Q: The target is a bacterial cytoplasmic protein, or one domain of it: MAEPTNGEIRMDAANLYREESYTDLKAGTLRKLVPVKPDGTDDPARAPVFSVATQVMTPAGILPLSGEVAGAKTLEEAVAGFSAAIKQALADLREEMEAVQRERASQIVVPGRNTPPPPPDLLMR

The starting nanobody, numbered sequentially along its chain, is: QLQLVESGGGLVQAGGSMRLSCAASRNIRGMTVGWHRQAPGKQRELVAKISRSLTTYADSVKGRFTISRDNTKNTVYLQMNSLKVEDTAVYYCAAAGAFFGPQYWGQGTQVTVSS

In silico complex, binder last:
């Protein structure tokens, strides 16, 4: 999700990754995020990360699902961990849905919008 | 509901080090957790954030601060080295879900760096 800065969306040159994408044309996509310096060379100070992406059918329709592959350092490890990463992402999604439903059902009156300092950008994102 | 409690703040000499902790009341392994700070008279700013393993730092703290997480303790840490007077602020822990983005904030912990 892009975050505007001073009303515009900018690329953070200090937080660049080379993204490599792999798919079996069936289960989904594996992405390897390789940290790079602004000149495009590898940044060994930051560890690479693998993520998975797929689509799942829900009662509300087809939903994109993504998550990180825990502990994977090679593509082979990421392929082996694909199923577990999907299961974890589904569990995270369910937990978030339950938390959202619980918060709406509780209908908590925010005690004075002047309570100690959560920032004004509450909840609605 | 999720409660976040910061600890580890206090007074430190410039050039010193300090570690902040953010303890969560439940499992946060699927959440992105961040440290924000607000100096007197300034707007709150992101300092560092961590997903399961991806980290992001504000330019002003790169190379000096390290964010990490221990999911067995539901805790996120901010190691602050080479502290400067301009790092003086109230530091807030914040957590957001990966999908729907509810945000949760702690009460903050004061960090004061003296020269």
């Amino acid at each position: 999700m892009a975050e505007p800065t001073n009303g515009e969306i900018r690329m953070d040159a200090a937080n660049l990754y080379r993204e490599e994408s792999y798919t079996d044309l069936k289960a989904g996509t594996l992405r390897k995020l390789v940290p790079v310096k602004p000149d495009g060379t590898d940044d060994p100070a930051r560890a690479p990360v693998f993520s998975v992406a797929t689509q799942v059918m829900t009662p509300a329709g087809i939903l994109p699902l993504s998550g990180e592959v825990a502990g994977a350092k090679t593509l082979e490890e990421a392929v082996a961990g694909f199923s577990a990463a999907i299961k974890q992402a589904l569990a995270d999604l369910r937990e978030e849905m339950e938390a959202v439903q619980r918060e709406r059902a509780s209908q908590i009156v925010v005690p004075g919008r002047n309570t100690p300092p959560p920032p004004p950008d509450l909840l609605m994102r | 509901q999720l409660q976040l409690v910061e600890s580890g703040g206090g007074l430190v000499q410039a050039g010193g080090s300090m570690r902040l902790s953010c303890a969560a009341s439940r499992n946060i392994r699927g959440m992105t957790v961040g440290w924000h700070r607000q100096a007197p008279g300034k707007q709150r700013e992101l300092v560092a954030k961590i997903s399961r393993s991806l980290t992001t730092y504000a330019d002003s703290v790169k190379g000096r601060f390290t964010i990490s997480r221990d999911n067995t303790k539901n805790t996120v840490y901010l190691q602050m080295n080479s502290l400067k007077v301009e790092d003086t602020a109230v530091y807030y822990c914040a957590a957001a879900g990966a999908f729907f983005g509810p945000q949760y904030w702690g009460q903050g912990t004061q960090v004061t760096v003296s020269s």

A: All structures and binding effects discussed here are computed predictions, not measurements.

Q: What happens to binding if the nanobody takes S to K at position 51, in CDR2, and G to K at position 97, in CDR3?

A: It is predicted to get weaker, so the starting design stays. Neither version settles into a reliable pose, so contacts cannot explain why.

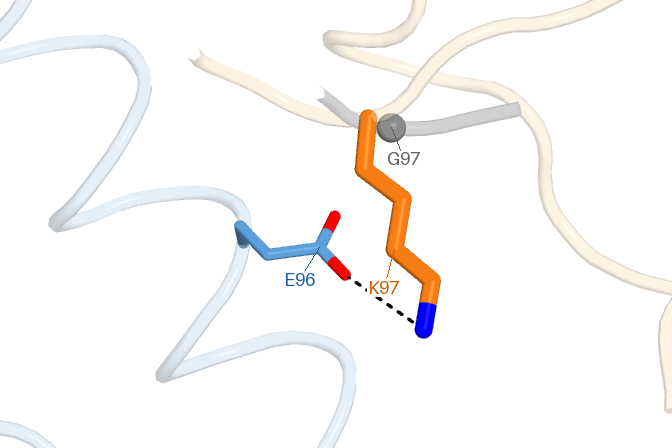
G to K at binder position 97 beside target E96, with the old side chain gray, the new orange and target residues blue. Here and below, any dashes link polar atoms that lie close in one sampled model; the text goes by what most predictions agree on, which may be fewer bonds.

Q: Is S to K at position 53 with F to T at position 99 predicted to be an improvement?

A: No, a step backward. Where this mutant sits on the target is also uncertain.

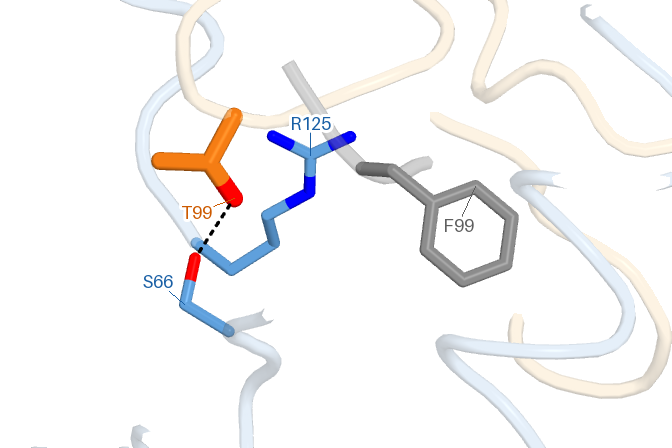
F to T at position 99, the old binder overlaid on the new pose, with target S66 and R125.

Q: Does S to T at position 53 with L to Y at position 54 enhance affinity?

A: No, predicted affinity is diminished, again without a dependable structure to interpret.

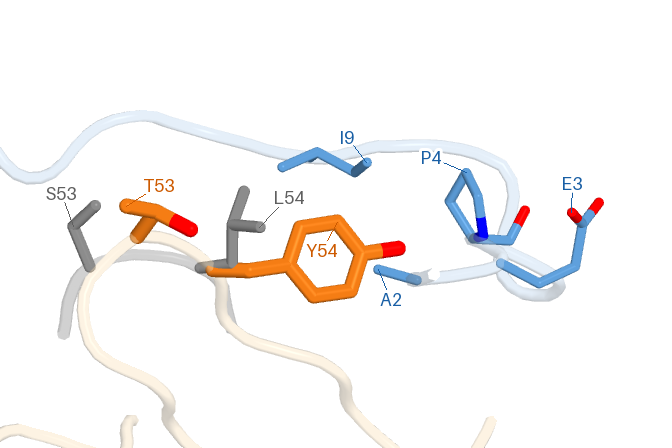
L to Y at position 54 and S to T at position 53, the old binder overlaid on the new pose, with target A2, E3, P4 and I9.

Q: True or false: R to F at position 52 with T to N at position 56, both in CDR2, would outperform the start.

A: True, it is predicted to, and becomes the best design so far. A defined pose emerges, with binder F52 against target G67 and E68, and binder N56 grazing target D12 and N15. A flat ring may suit the backbone exposed at glycine, though neither replacement is tested alone here.

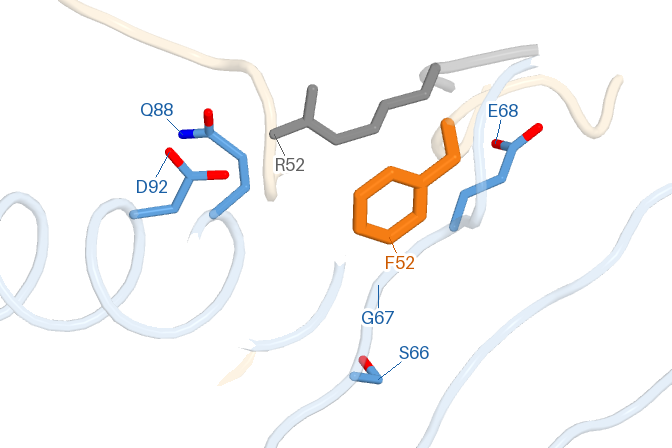
R to F at position 52, with target S66, G67, E68, Q88 and D92.

Q: Binder G34, in CDR1, brushes target M124, and binder T55's backbone hydrogen-bonds to target N15. With G to K at position 34 and T to S at position 55, is binding tighter or looser?

A: Tighter in the model, so both carry forward. Binder S55 keeps the backbone bond, while K34 finds no stable partner. The pose shifts: binder T32 leaves target M124, binder Q1 and Q38 meet target V110 and P119 respectively, and binder R44 hydrogen-bonds to target P117's backbone. The benefit may come indirectly, through these framework contacts.

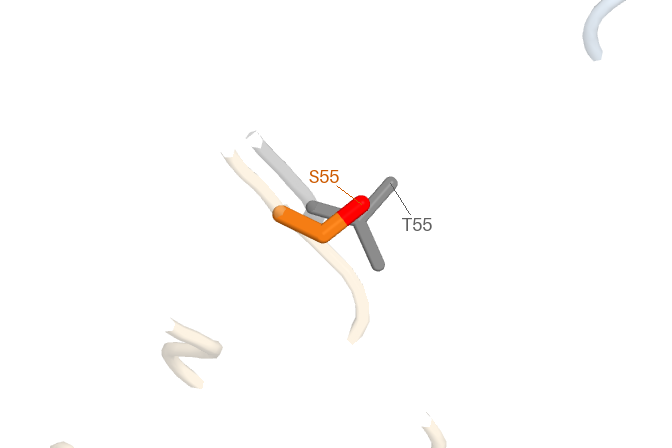
T to S at position 55, with no target residue near enough to draw.

Q: Binder F52 rests on target G67 and E68. Is the effect of F to R at position 52 positive, negative or null?

A: Negative, by prediction, so phenylalanine stays. Arginine reaches the same residues, but contacts elsewhere rearrange, and binder R29 loses its salt bridge to target D92. This lone reversal suggests the ring fits better than a flexible, charged chain, even beside a glutamate.

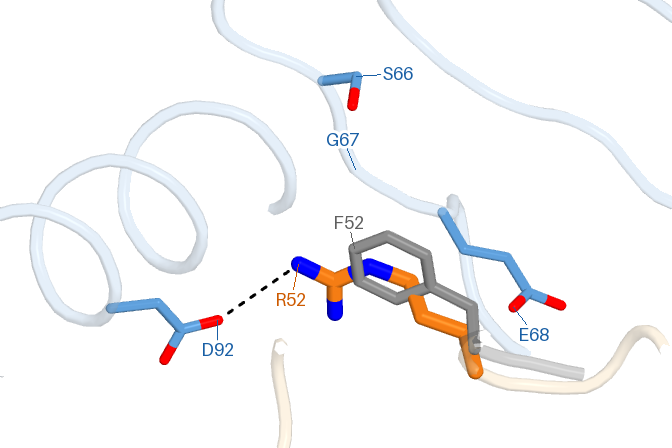
F to R at position 52, with target S66, G67, E68 and D92.

Q: Binder R26, in CDR1, leans on target A99. What happens with R to H at position 26?

A: Predicted binding gets weaker. Histidine only skims target R102, and the binder loses contacts with target V110, R113 and N114. The shorter side chain may lack the reach to steady this arrangement.

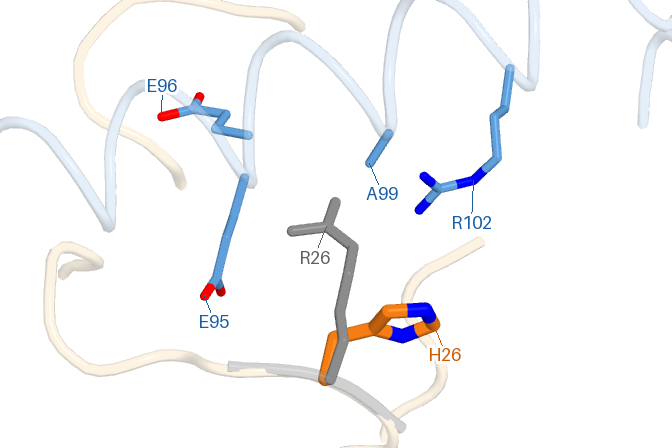
R to H at position 26, with target E95, E96, A99 and R102.

Q: Binder P102, in CDR3, lies against target R113 and N114. Is P to L at position 102 predicted to improve on the best design so far?

A: Yes, an improvement, and it is kept. Leucine instead meets A99 and V100 on a target helix. The backbones of binder F99 and F100 gain hydrogen bonds to target E96, although binder Q1, R26 and N27 lose contacts. Leucine probably suits this nonpolar patch, and removing proline may let the loop settle.

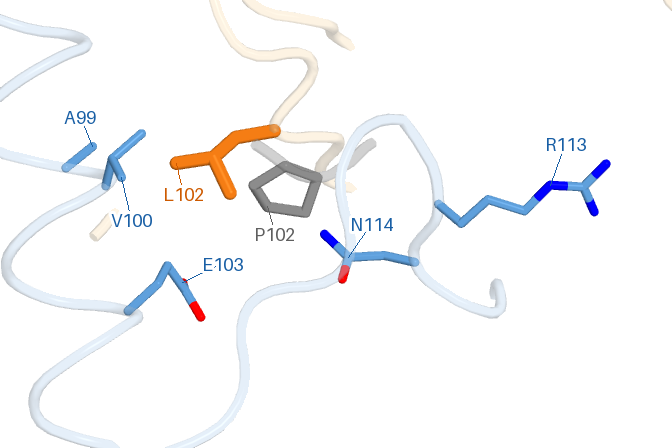
P to L at position 102, with target A99, V100, E103, R113 and N114.

Q: Binder S53 hydrogen-bonds to target E68 through both backbone and side chain. Binder F99 contacts target L65, D92, L93 and E96. Does S to H at position 53 with F to N at position 99 enhance affinity?

A: No, computed affinity is diminished. Histidine touches target E68 without either bond. Asparagine adds a hydrogen bond to target E96 but gives up L65 and D92. Losing serine's bonds, the ring's hydrophobic packing or both could be responsible.

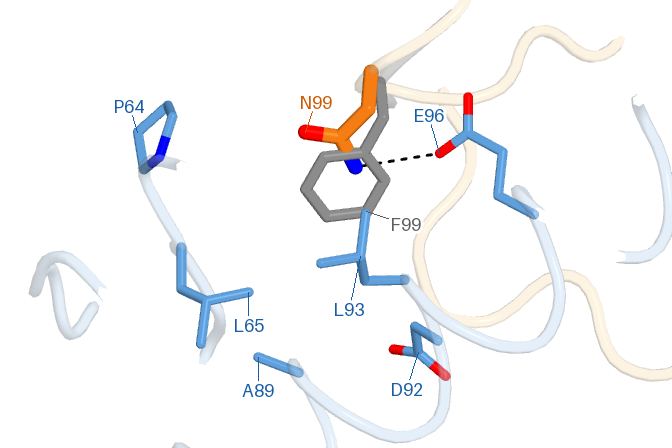
F to N at position 99, with target P64, L65, A89, D92, L93 and E96.

Q: Binder R29 touches target Q88 and forms a salt bridge with D92; binder N56 now hydrogen-bonds to target D12. True or false: R to Q at position 29 with N to S at position 56 would outperform the best design so far.

A: False, the two are predicted to tie, and neither replacement is kept. Glutamine hydrogen-bonds to target Q88, while serine just grazes target N15. The new bond may offset the lost ones.

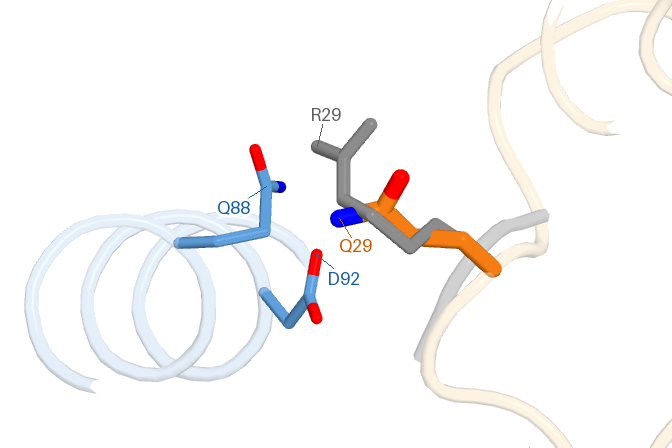
R to Q at position 29, with target Q88 and D92.

Q: Binder G30, in CDR1, hardly reaches target D92, while binder F99 sits against target L65, D92, L93 and E96. Is the mutant with G to Q at position 30 and F to L at position 99 tighter or looser?

A: Tighter, as modelled, and both carry forward. Glutamine nestles against target A89, D92 and L93, hydrogen-bonding to D92 and the backbone of S66. Leucine contacts target L93, E96 and M97, keeping the backbone bond to E96. Binder R26 and N27 regain contacts, while F100 loses some. Glutamine plausibly helps by bridging a target strand and helix, but the credit cannot be divided.

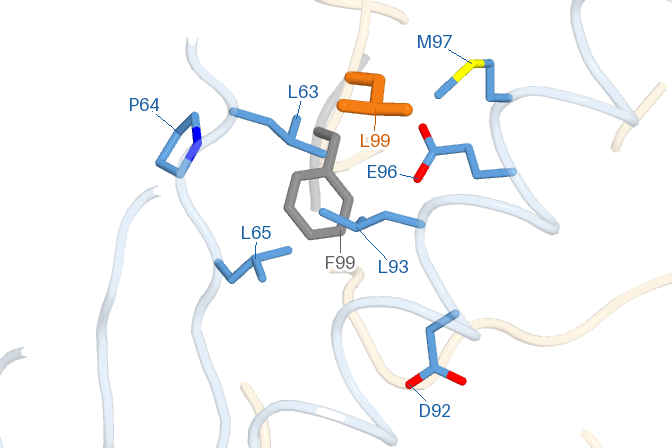
F to L at position 99, with target L63, P64, L65, D92, L93, E96 and M97.

Q: Binder G101 lightly touches target N114. Is the effect of G to N at position 101 positive, negative or null?

A: Essentially null in the prediction, so glycine stays. Asparagine makes the same faint contact and seems to add little. Binder W105 gains target T115, while binder L46 and F52 lose target E3 and S66 respectively.

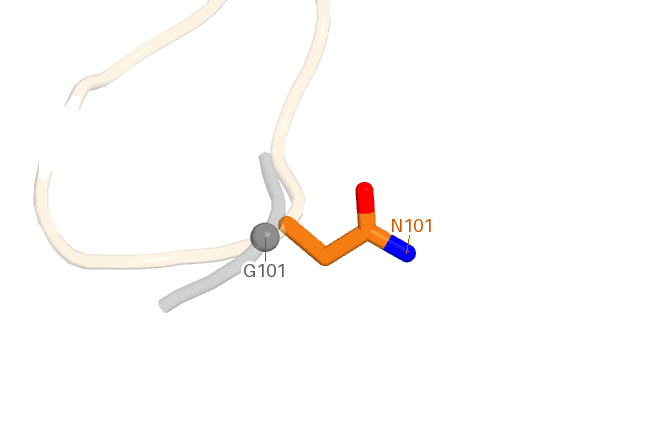
G to N at position 101, with no target residue near enough to draw.

Q: Binder S51 brushes target E68, to which binder S53 hydrogen-bonds. What happens with S to T at position 51 and S to A at position 53?

A: Binding is expected to weaken. Threonine has no lasting contact, and alanine rests on target V49 without bonding to E68. The missing hydroxyl at position 53 is a likely cause, though threonine may contribute.

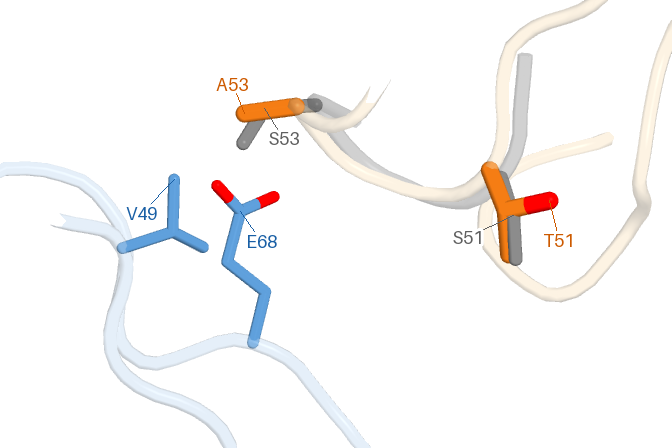
S to A at position 53 and S to T at position 51, with target V49 and E68.

Q: Binder R29 contacts target Q88 and pairs with D92's charge; binder Y104, in CDR3, lies against target R113. Is R to K at position 29 with Y to I at position 104 predicted to be an improvement?

A: No, a large step backward. Lysine keeps the charge but loses the salt bridge, while isoleucine still touches target R113. Since the earlier glutamine mutant ties without that bridge, losing tyrosine's ring against arginine may matter more, but neither replacement is isolated.

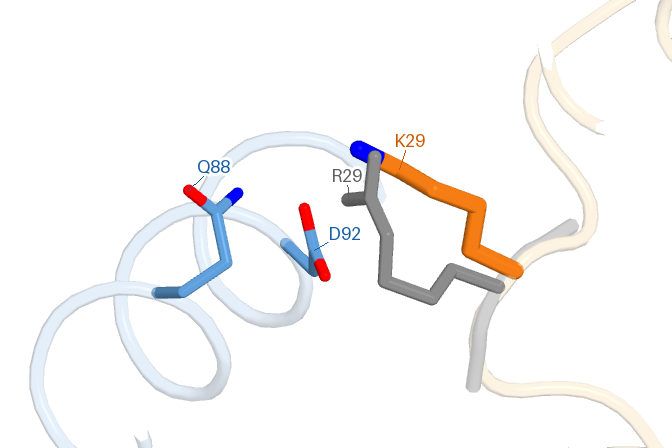
R to K at position 29, with target Q88 and D92.

Q: Binder F100 covers target M97 and V100, and binder L102 also touches V100. Does F to E at position 100 with L to K at position 102 enhance affinity?

A: No, modelled affinity is diminished. Lysine forms a salt bridge with target E103, but glutamate sits near the like charges of target E96 and E103. The pose shifts, and binder Q38 leaves target P119 and P120. Repulsion and reduced hydrophobic contact probably outweigh the bridge.

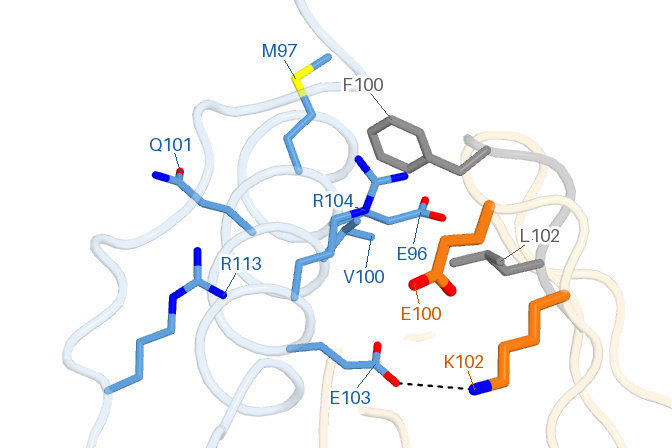
F to E at position 100 and L to K at position 102, with target E96, M97, V100, Q101, E103, R104 and R113.

Q: Binder K49, in CDR2, skims target M1, and binder S53 bonds to target E68. True or false: K to F at position 49 with S to G at position 53 would outperform the best design so far.

A: False, it is predicted to underperform by a wide margin. Phenylalanine meets target M1 and E3, but glycine only grazes target V49 and E68, and binder A98 loses its backbone bond to target E96. Lost bonds and a floppier loop may explain it, though phenylalanine could share the blame.

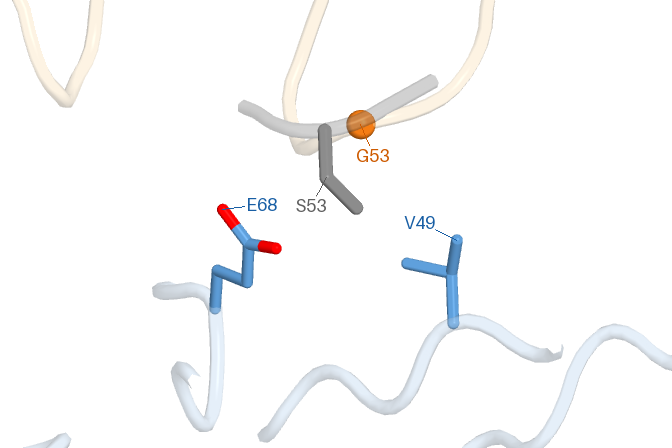
S to G at position 53, with target V49 and E68.

Q: Which design is best overall?

A: The nanobody carrying Q30, K34, F52, S55, N56, L99 and L102, which has a confidently modelled interface and is predicted to bind far better than the start: QLQLVESGGGLVQAGGSMRLSCAASRNIRQMTVKWHRQAPGKQRELVAKISFSLSNYADSVKGRFTISRDNTKNTVYLQMNSLKVEDTAVYYCAAAGALFGLQYWGQGTQVTVSS

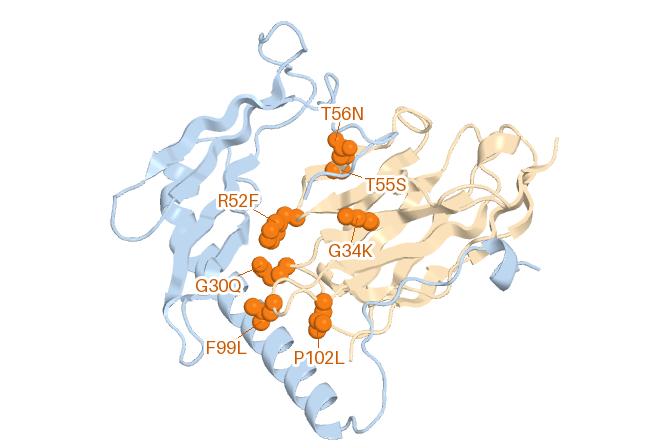
The final complex, target pale blue and binder pale orange, with side chains that differ from the start as orange spheres.

Q: What does this target want from a binder?

A: The predictions favor nonpolar side chains at binder positions 99, 100 and 102, covering target L93, M97 and V100, with CDR3 backbone bonds to target E96. Along the target's S66 to E68 strand, they favor a ring at binder position 52, a small hydrogen-bonding serine at 53, and a glutamine at 30 reaching across to target D92.

Around these, binder R26 and Y104 rest on target A99 and R113 respectively, binder K34 ends up in a salt bridge with target E3, and the framework lines the target's P116 to P120 prolines. Single replacements support binder R26, F52 and L102; the other preferences rest on pairs or contacts alone.

The predictions discourage putting negative charge near target E96 and E103, assuming lysine can stand in for arginine, and giving up binder Y104 or S53. Every mutant that replaces that serine fares worse, though always alongside another change.